Interviewer: A tryptophan in a loop, beside a helix with exposed hydrophobic side chains, marks this site on a response regulator from Geobacter sp. The target's sequence is: MTESVLFVDDETLILDYLRILFAGEGVRILFANNGAQALEIAGRERISVLVADYRLPVMNGMDLVRLVRERSTDTVPIIMSGYSEFPALRDHVHRERIFRIIPKPWKGVEMVTAVREAIAESRELRGRKGAEGISEHPKACAG

The starting design, a 63-residue minibinder, is: MFPLIAQIFFMFSDMNPDKARRFERRLRRYLKKGGNGKDRAKMVRELLEFLKVFLQERKPKEQ

Here is the predicted structure of the unmutated complex.
Amino acid sequence: MTESVLFVDDETLILDYLRILFAGEGVRILFANNGAQALEIAGRERISVLVADYRLPVMNGMDLVRLVRERSTDTVPIIMSGYSEFPALRDHVHRERIFRIIPKPWKGVEMVTAVREAIAESRELRGRKGAEGISEHPKACAG
Amino acid sequence: MFPLIAQIFFMFSDMNPDKARRFERRLRRYLKKGGNGKDRAKMVRELLEFLKVFLQERKPKEQ
Repeated sequence: MTESVLFVDDETLILDYLRILFAGEGVRILFANNGAQALEIAGRERISVLVADYRLPVMNGMDLVRLVRERSTDTVPIIMSGYSEFPALRDHVHRERIFRIIPKPWKGVEMVTAVREAIAESRELRGRKGAEGISEHPKACAG
Repeated sequence: MFPLIAQIFFMFSDMNPDKARRFERRLRRYLKKGGNGKDRAKMVRELLEFLKVFLQERKPKEQ
């Protein structure tokens, strides 16, 4: 099972770098230049991790996270934001259960680390949902 | 507040030479195709100058 990561940023040069950064990391990388394109991809692909720039055309990254998770509760969200946006984001992090906010500017190692941790979280969530239905056999009667 | 160039500089701070060469080739291809805004083309040329310095400093190191 190959995990899929969707990057959303309207800056093409950033997406080109991310393609190179994650080459050989054993994950399937998907790209979108805006929220509408991201939602289309998320509607037809299983997305383990969503990495969205906070500032996107038309909608912000937080709105995108909410819309994606309406369809997929085990998609783990990461937001990239500038420092000036942090105060506004802080109030929403707990409400929207944002896994990580990555401040700009970020280094490649920071992005790889965050994504790998988010993949692990997504796998934990998927495994927990499966266990709720099946793997509880020995102690289910004690409940 | 932080320009795009500062973000790209941070991305390069821990990039290995092989990935830097791949990015350099993409940037050169970007300029060769044309049709870019002059601000974007100027930024890409500045990135290429930075990468040249970065790759030159790595060249003396054998394998």

Designer: All the structures and outcomes here come from computation, not from experiment.

Interviewer: What happens to predicted affinity when p.Ala6Arg and p.Phe10Val enter the binder?

Designer: It rises, and this variant becomes the working design. Both positions lie in the binder's first helix. Val10 keeps phenylalanine's contacts with target Pro105, Trp106 and Lys107, while Arg6, like alanine, only grazes Pro105. An aromatic ring seems unnecessary against this loop, though neither substitution can be credited alone.

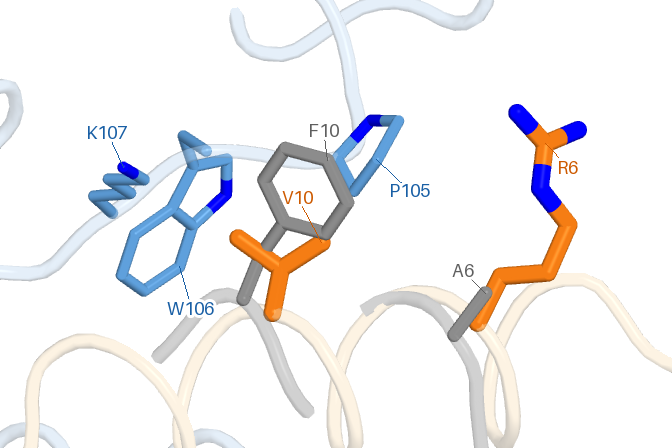
Substitutions p.Phe10Val and p.Ala6Arg, with old side chains gray, new ones orange, and target Pro105, Trp106 and Lys107 blue. These views use one predicted model apiece and draw its polar contacts as dashes; the description keeps to bonds found in a majority of the models.

Interviewer: What happens to modelled binding with p.Met11Trp and p.Arg40Leu?

Designer: It likely goes down. Binder Met11 lies against target Ile14 and Tyr17, and Arg40, in the binder's third helix, forms a salt bridge with target Glu11. The variant has no reliable pose, so I can only infer that tryptophan crowds the site or that losing the charge pair hurts.

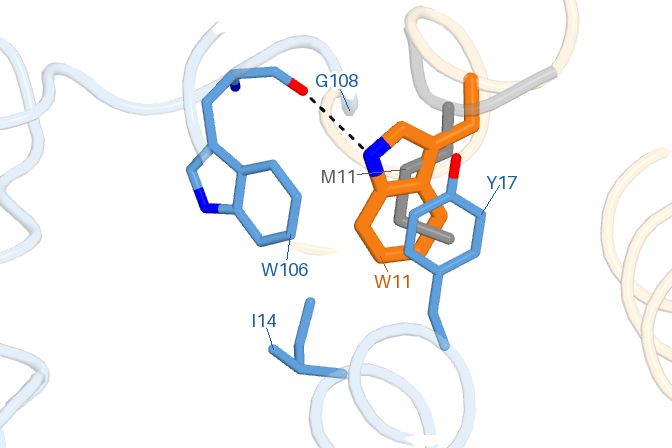
Substitution p.Met11Trp near target Ile14, Tyr17 and Trp106.

Interviewer: Is the binder predicted to be worse than the working design after p.Val10Gly and p.Asp14Phe?

Designer: Yes, far worse, and its placement is uncertain. Asp14, ending the binder's first helix, hydrogen-bonds to the backbone of target Gly108 and Val109, which a phenylalanine side chain cannot do. Glycine also removes a side chain from against the target loop and may loosen the helix. Either could be responsible.

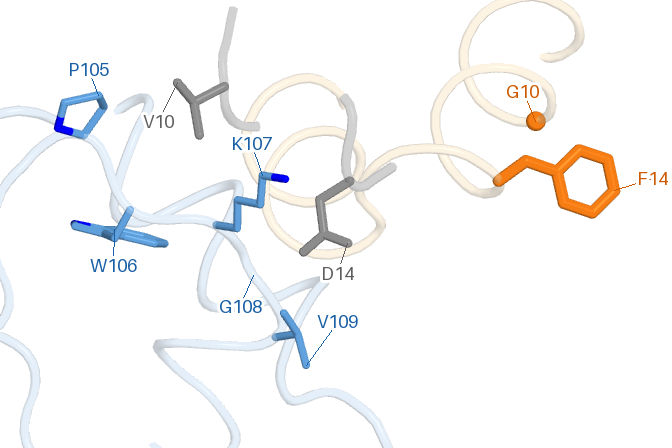
Substitutions p.Asp14Phe and p.Val10Gly, overlaid on the earlier pose, beside target Pro105 through Val109.

Interviewer: Does p.Lys19Gln strengthen the binder's computed hold?

Designer: Yes, predicted binding strengthens, and the substitution is kept. In the binder's second helix, lysine touches target Ile20 and Leu21, whereas glutamine touches only Ile20. Elsewhere, binder Tyr30 gains target Thr12, and binder Val10 loses target Trp106. A neutral side chain may suit this hydrophobic spot better, but the contacts do not settle it.

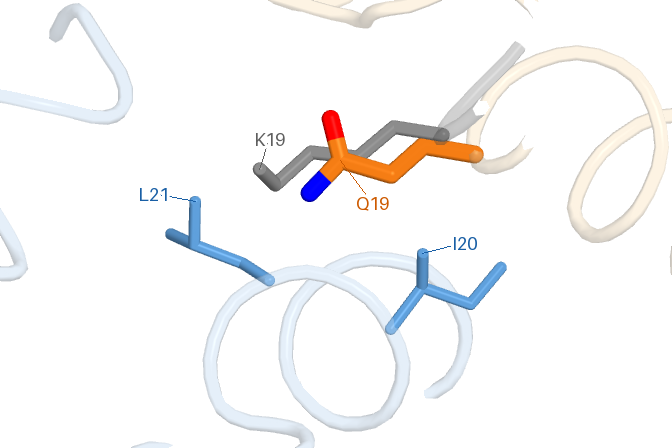
Substitution p.Lys19Gln beside target Ile20 and Leu21.

Interviewer: What would you expect from p.Met11Ala with p.Arg26Val?

Designer: Expect stronger binding, probably, and both carry forward. Binder Ala11 still reaches target Tyr17. In the second helix, binder Arg26 pairs with target Asp16 but also sits near the target's positive Arg19. Valine gives up that salt bridge and a contact with target Ile20, yet still rests on Asp16. Relief from repulsion may outweigh those losses, although the alanine could also contribute.

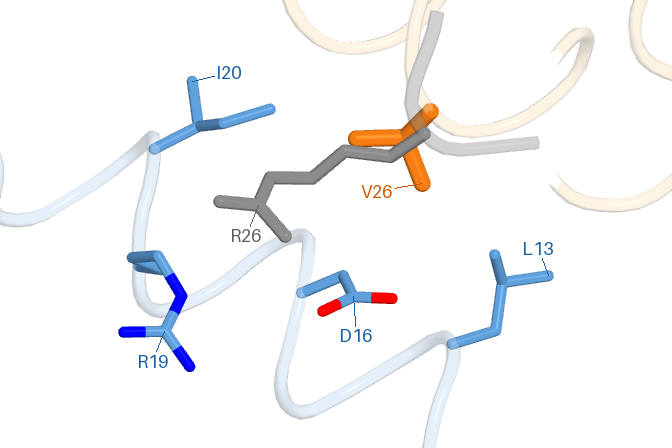
Substitution p.Arg26Val near target Asp16, Arg19 and Ile20.

Interviewer: How does predicted affinity respond to p.Gln7His?

Designer: It falls sharply. Gln7, in the binder's first helix, hydrogen-bonds to both the backbone and side chain of target Trp106. Histidine keeps the side-chain bond and the packing, even adding target Lys104, but loses the backbone bond. That suggests the reach and geometry of glutamine's amide matter more than extra contact.

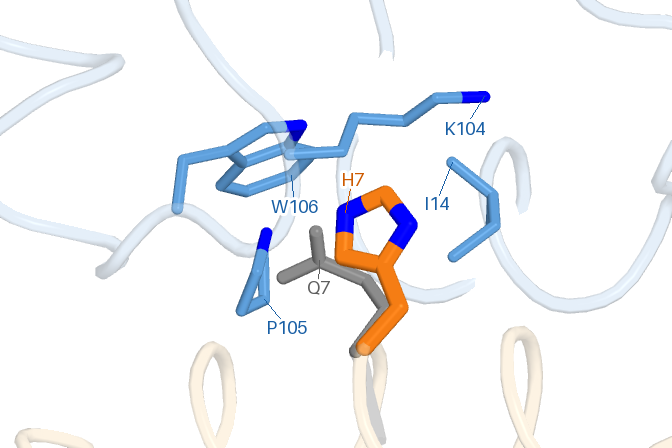
Substitution p.Gln7His among target Ile14, Lys104, Pro105 and Trp106.

Interviewer: Where does modelled binding go with p.Leu4Arg and p.Val10Ile?

Designer: Likely far down. Leu4, early in the binder's first helix, lies against target Glu11 and Ile14, and arginine retains only Glu11. Binder Ile10 meets target Pro105 and Lys107 just as valine does. The lost hydrophobic contact is the likelier cause, though it is not isolated.

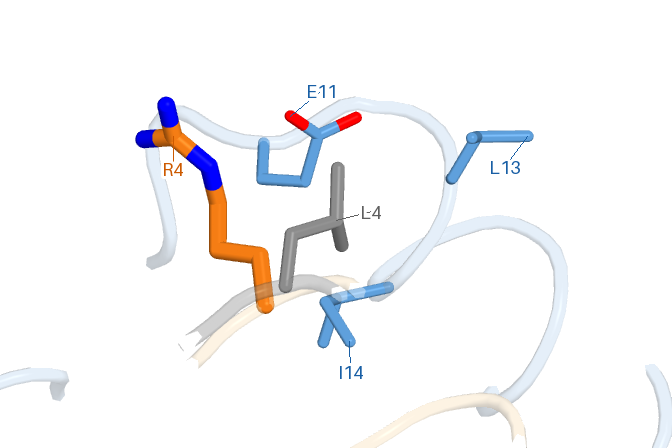
Substitution p.Leu4Arg near target Glu11, Leu13 and Ile14.

Interviewer: Do p.Leu4Ile and p.Val10Gly make a worse predicted binder?

Designer: Yes, it is expected to bind worse. Binder Ile4 keeps target Glu11 and Ile14 and adds Leu13. Binder Gly10, however, loses target Pro105 and only skims Trp106 and Lys107. Position 10 plausibly needs a side chain, although isoleucine's different shape might cost something too.

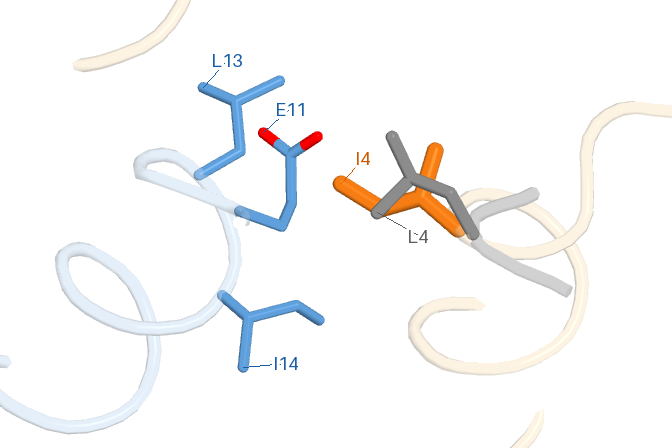
Substitution p.Leu4Ile beside target Glu11, Leu13 and Ile14.

Interviewer: Do p.Gln19Trp and p.Val26Arg tighten the modelled grip?

Designer: No, predicted binding gets much weaker, with no dependable pose. In the working design, Gln19 rests on target Ile20 and Val26 on target Asp16. Tryptophan may be too bulky, and arginine may restore repulsion with target Arg19, but both ideas are conjecture.

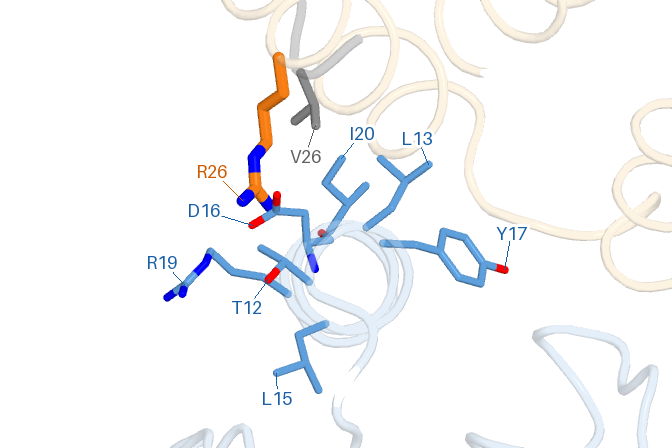
Substitution p.Val26Arg, overlaid on the earlier pose, near target Asp16, Arg19 and Ile20.

Interviewer: What should I expect from p.Val44Leu and p.Arg58Ala?

Designer: Expect stronger binding, probably, so both join the working design. Both are in the binder's third helix, where neither original residue steadily touches the target. Binder Leu44 now brushes target Leu13, while binder Ala58 makes no lasting contact. Binder Leu4 and Ile8 also gain contact with Leu13, so the benefit may come indirectly, from closer packing around that leucine.

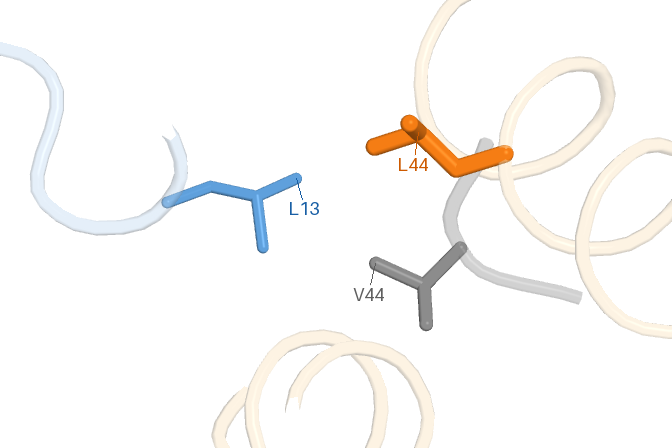
Substitution p.Val44Leu near target Leu13.

Interviewer: What happens to computed affinity with p.Val10Ile and p.Tyr30Asp?

Designer: It falls. Binder Ile10 keeps valine's contacts. Tyr30, in the binder's second helix, covers target Leu13, whereas aspartate loses that contact and brings a negative charge near target Asp16. Binder Leu4 and Ile8 also leave Leu13, and binder Asp14 loses its bond to target Val109. Repulsion and poorer packing are plausible causes.

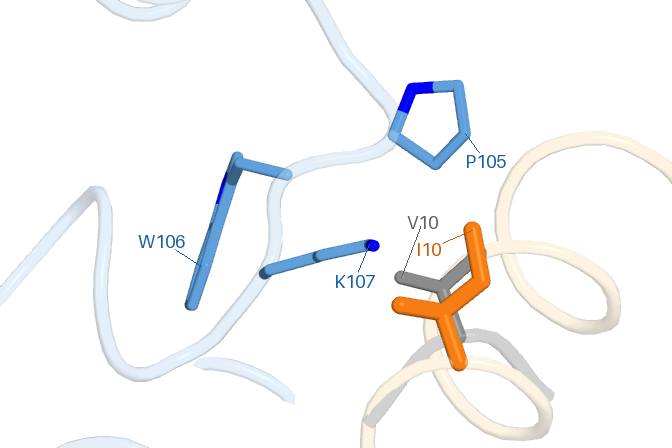
Substitution p.Val10Ile against target Pro105, Trp106 and Lys107.

Interviewer: What happens to modelled binding with p.Gln7His in the current working design?

Designer: It likely drops a long way. Histidine again bonds to the side chain of target Trp106 but not its backbone. A new hydrogen bond from binder Tyr30 to target Asp16 apparently cannot compensate.

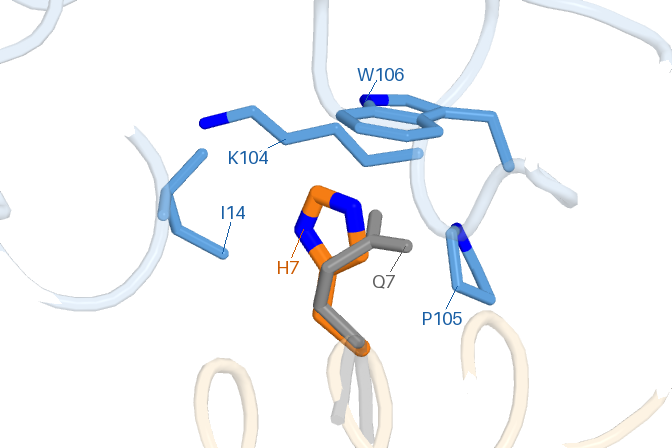
Substitution p.Gln7His beside target Ile14, Lys104, Pro105 and Trp106.

Interviewer: Is predicted binding worse when p.Gln7His comes with p.Val10Ile?

Designer: Yes, far worse than in the working design. Binder His7 still touches target Trp106 but makes neither hydrogen bond, and binder Ile10 keeps target Pro105 while losing Lys107. Histidine alone brings a large predicted loss, so it probably explains much of this one.

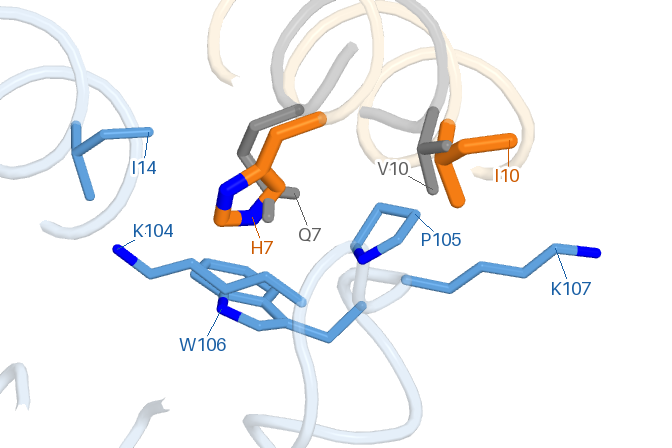
Substitutions p.Gln7His and p.Val10Ile near target Pro105, Trp106 and Lys107.

Interviewer: Do p.Leu4Arg and p.Arg28Lys strengthen the computed hold?

Designer: No, predicted binding gets much weaker. Binder Arg4 forms salt bridges with target Asp10 and Glu11 but abandons leucine's packing against target Leu13 and Ile14. Position 28, in the binder's second helix, has no steady target contact either way. Exposed salt bridges compete with water and may repay little of the lost hydrophobic burial.

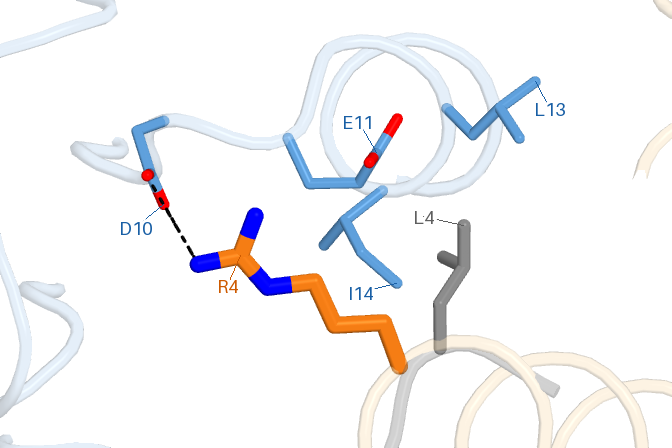
Substitution p.Leu4Arg among target Asp10, Glu11, Leu13 and Ile14.

Interviewer: What would you expect of p.Arg22Ala?

Designer: Expect weaker binding, likely. Both side chains touch target Ile20 from the binder's second helix, though binder Leu27 loses target Leu13 in the variant. Arginine's long stem may cover Ile20 more fully, but the contacts leave the reason unclear.

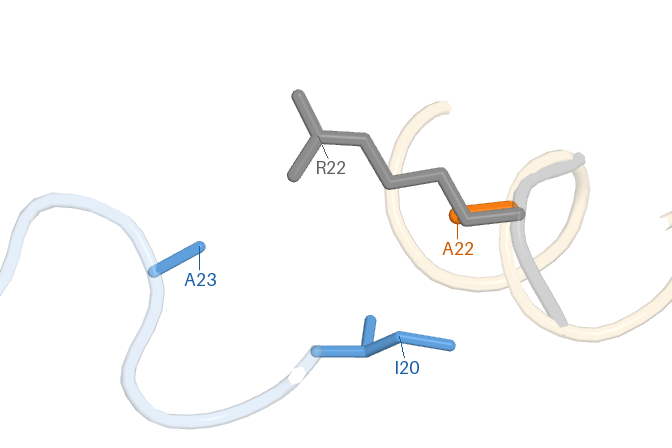
Substitution p.Arg22Ala near target Ile20 and Ala23.

Interviewer: What happens to predicted affinity when p.Leu4Arg and p.Val10Ile enter this working design?

Designer: It falls steeply. Binder Arg4 trades target Leu13 and Ile14 for a salt bridge with target Asp10, while binder Ile10 keeps valine's partners. That again points toward the loss of leucine.

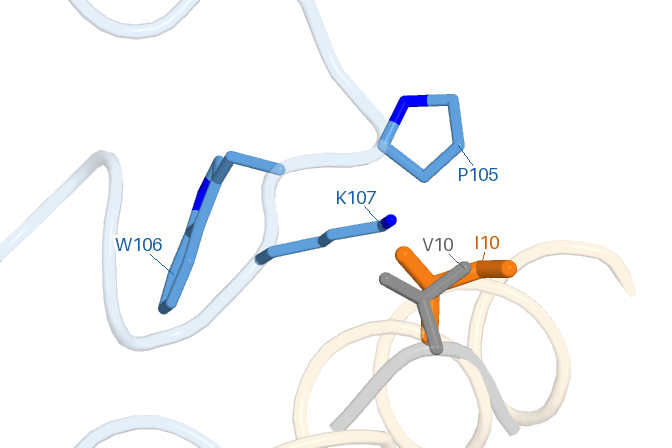
Substitution p.Val10Ile beside target Pro105, Trp106 and Lys107.

Interviewer: How does modelled binding fare with p.Leu4Arg and p.Gln7His?

Designer: It likely goes far down. Binder Arg4 pairs with target Glu11 but leaves the hydrophobic patch, and binder His7 loses target Ile14 and both hydrogen bonds to Trp106. New bonds from the backbone of binder Ala11 to target Tyr17 and Trp106 do not appear to make up for that.

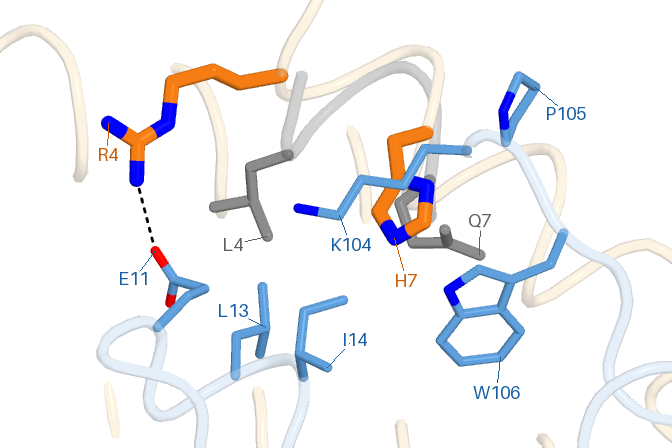
Substitutions p.Gln7His and p.Leu4Arg near target Glu11, Leu13, Ile14 and Trp106.

Interviewer: Which design comes out best overall?

Designer: The one carrying p.Ala6Arg, p.Phe10Val, p.Met11Ala, p.Lys19Gln, p.Arg26Val, p.Val44Leu and p.Arg58Ala. It is predicted to bind far better than the starting design, with a confidently modelled interface. Its sequence is: MFPLIRQIFVAFSDMNPDQARRFERVLRRYLKKGGNGKDRAKMLRELLEFLKVFLQEAKPKEQ

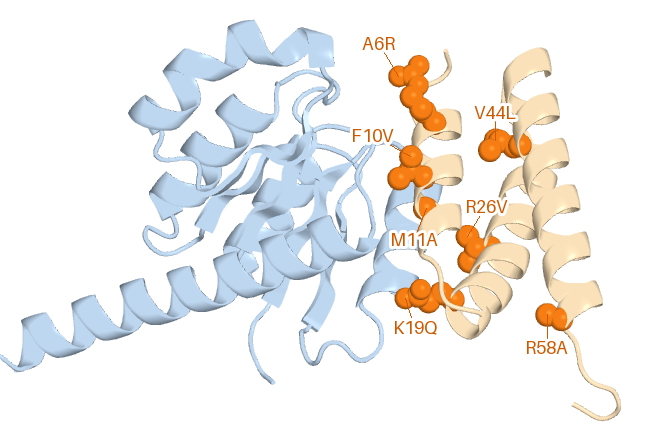
The whole final complex, with the target pale blue, the binder pale orange, and side chains that differ from the start as orange spheres.

Interviewer: What does this target want from a binder?

Designer: Around the target's tryptophan loop, the predictions favor precise hydrogen bonds: binder Gln7 to target Trp106, and binder Asp14 to the backbone of target Gly108 and Val109. Between them, they favor modest side chains, with binder Val10 on target Pro105 and Lys107, and binder Ala11 on target Tyr17.

Along the target helix, they favor hydrophobic cover. Binder Leu4 spans target Leu13 and Ile14, and binder Ile8, Phe23, Leu27 and Tyr30 surround that leucine, with Leu44 nearby. Target Ile20 is covered by the binder's neutral Gln19, long Arg22 and aromatic Phe23. Uncharged binder Val26 meets target Asp16, and binder Arg40 pairs with target Glu11.

The clearest things to avoid in the binder are histidine at 7 and alanine at 22, each unfavorable alone. Arginine at 4 accompanies a large predicted loss in every pairing. With less certainty, since they appear only alongside other substitutions, the predictions also disfavor glycine at 10, bulky aromatics at 11, 14 or 19, arginine at 26, aspartate at 30 and leucine at 40.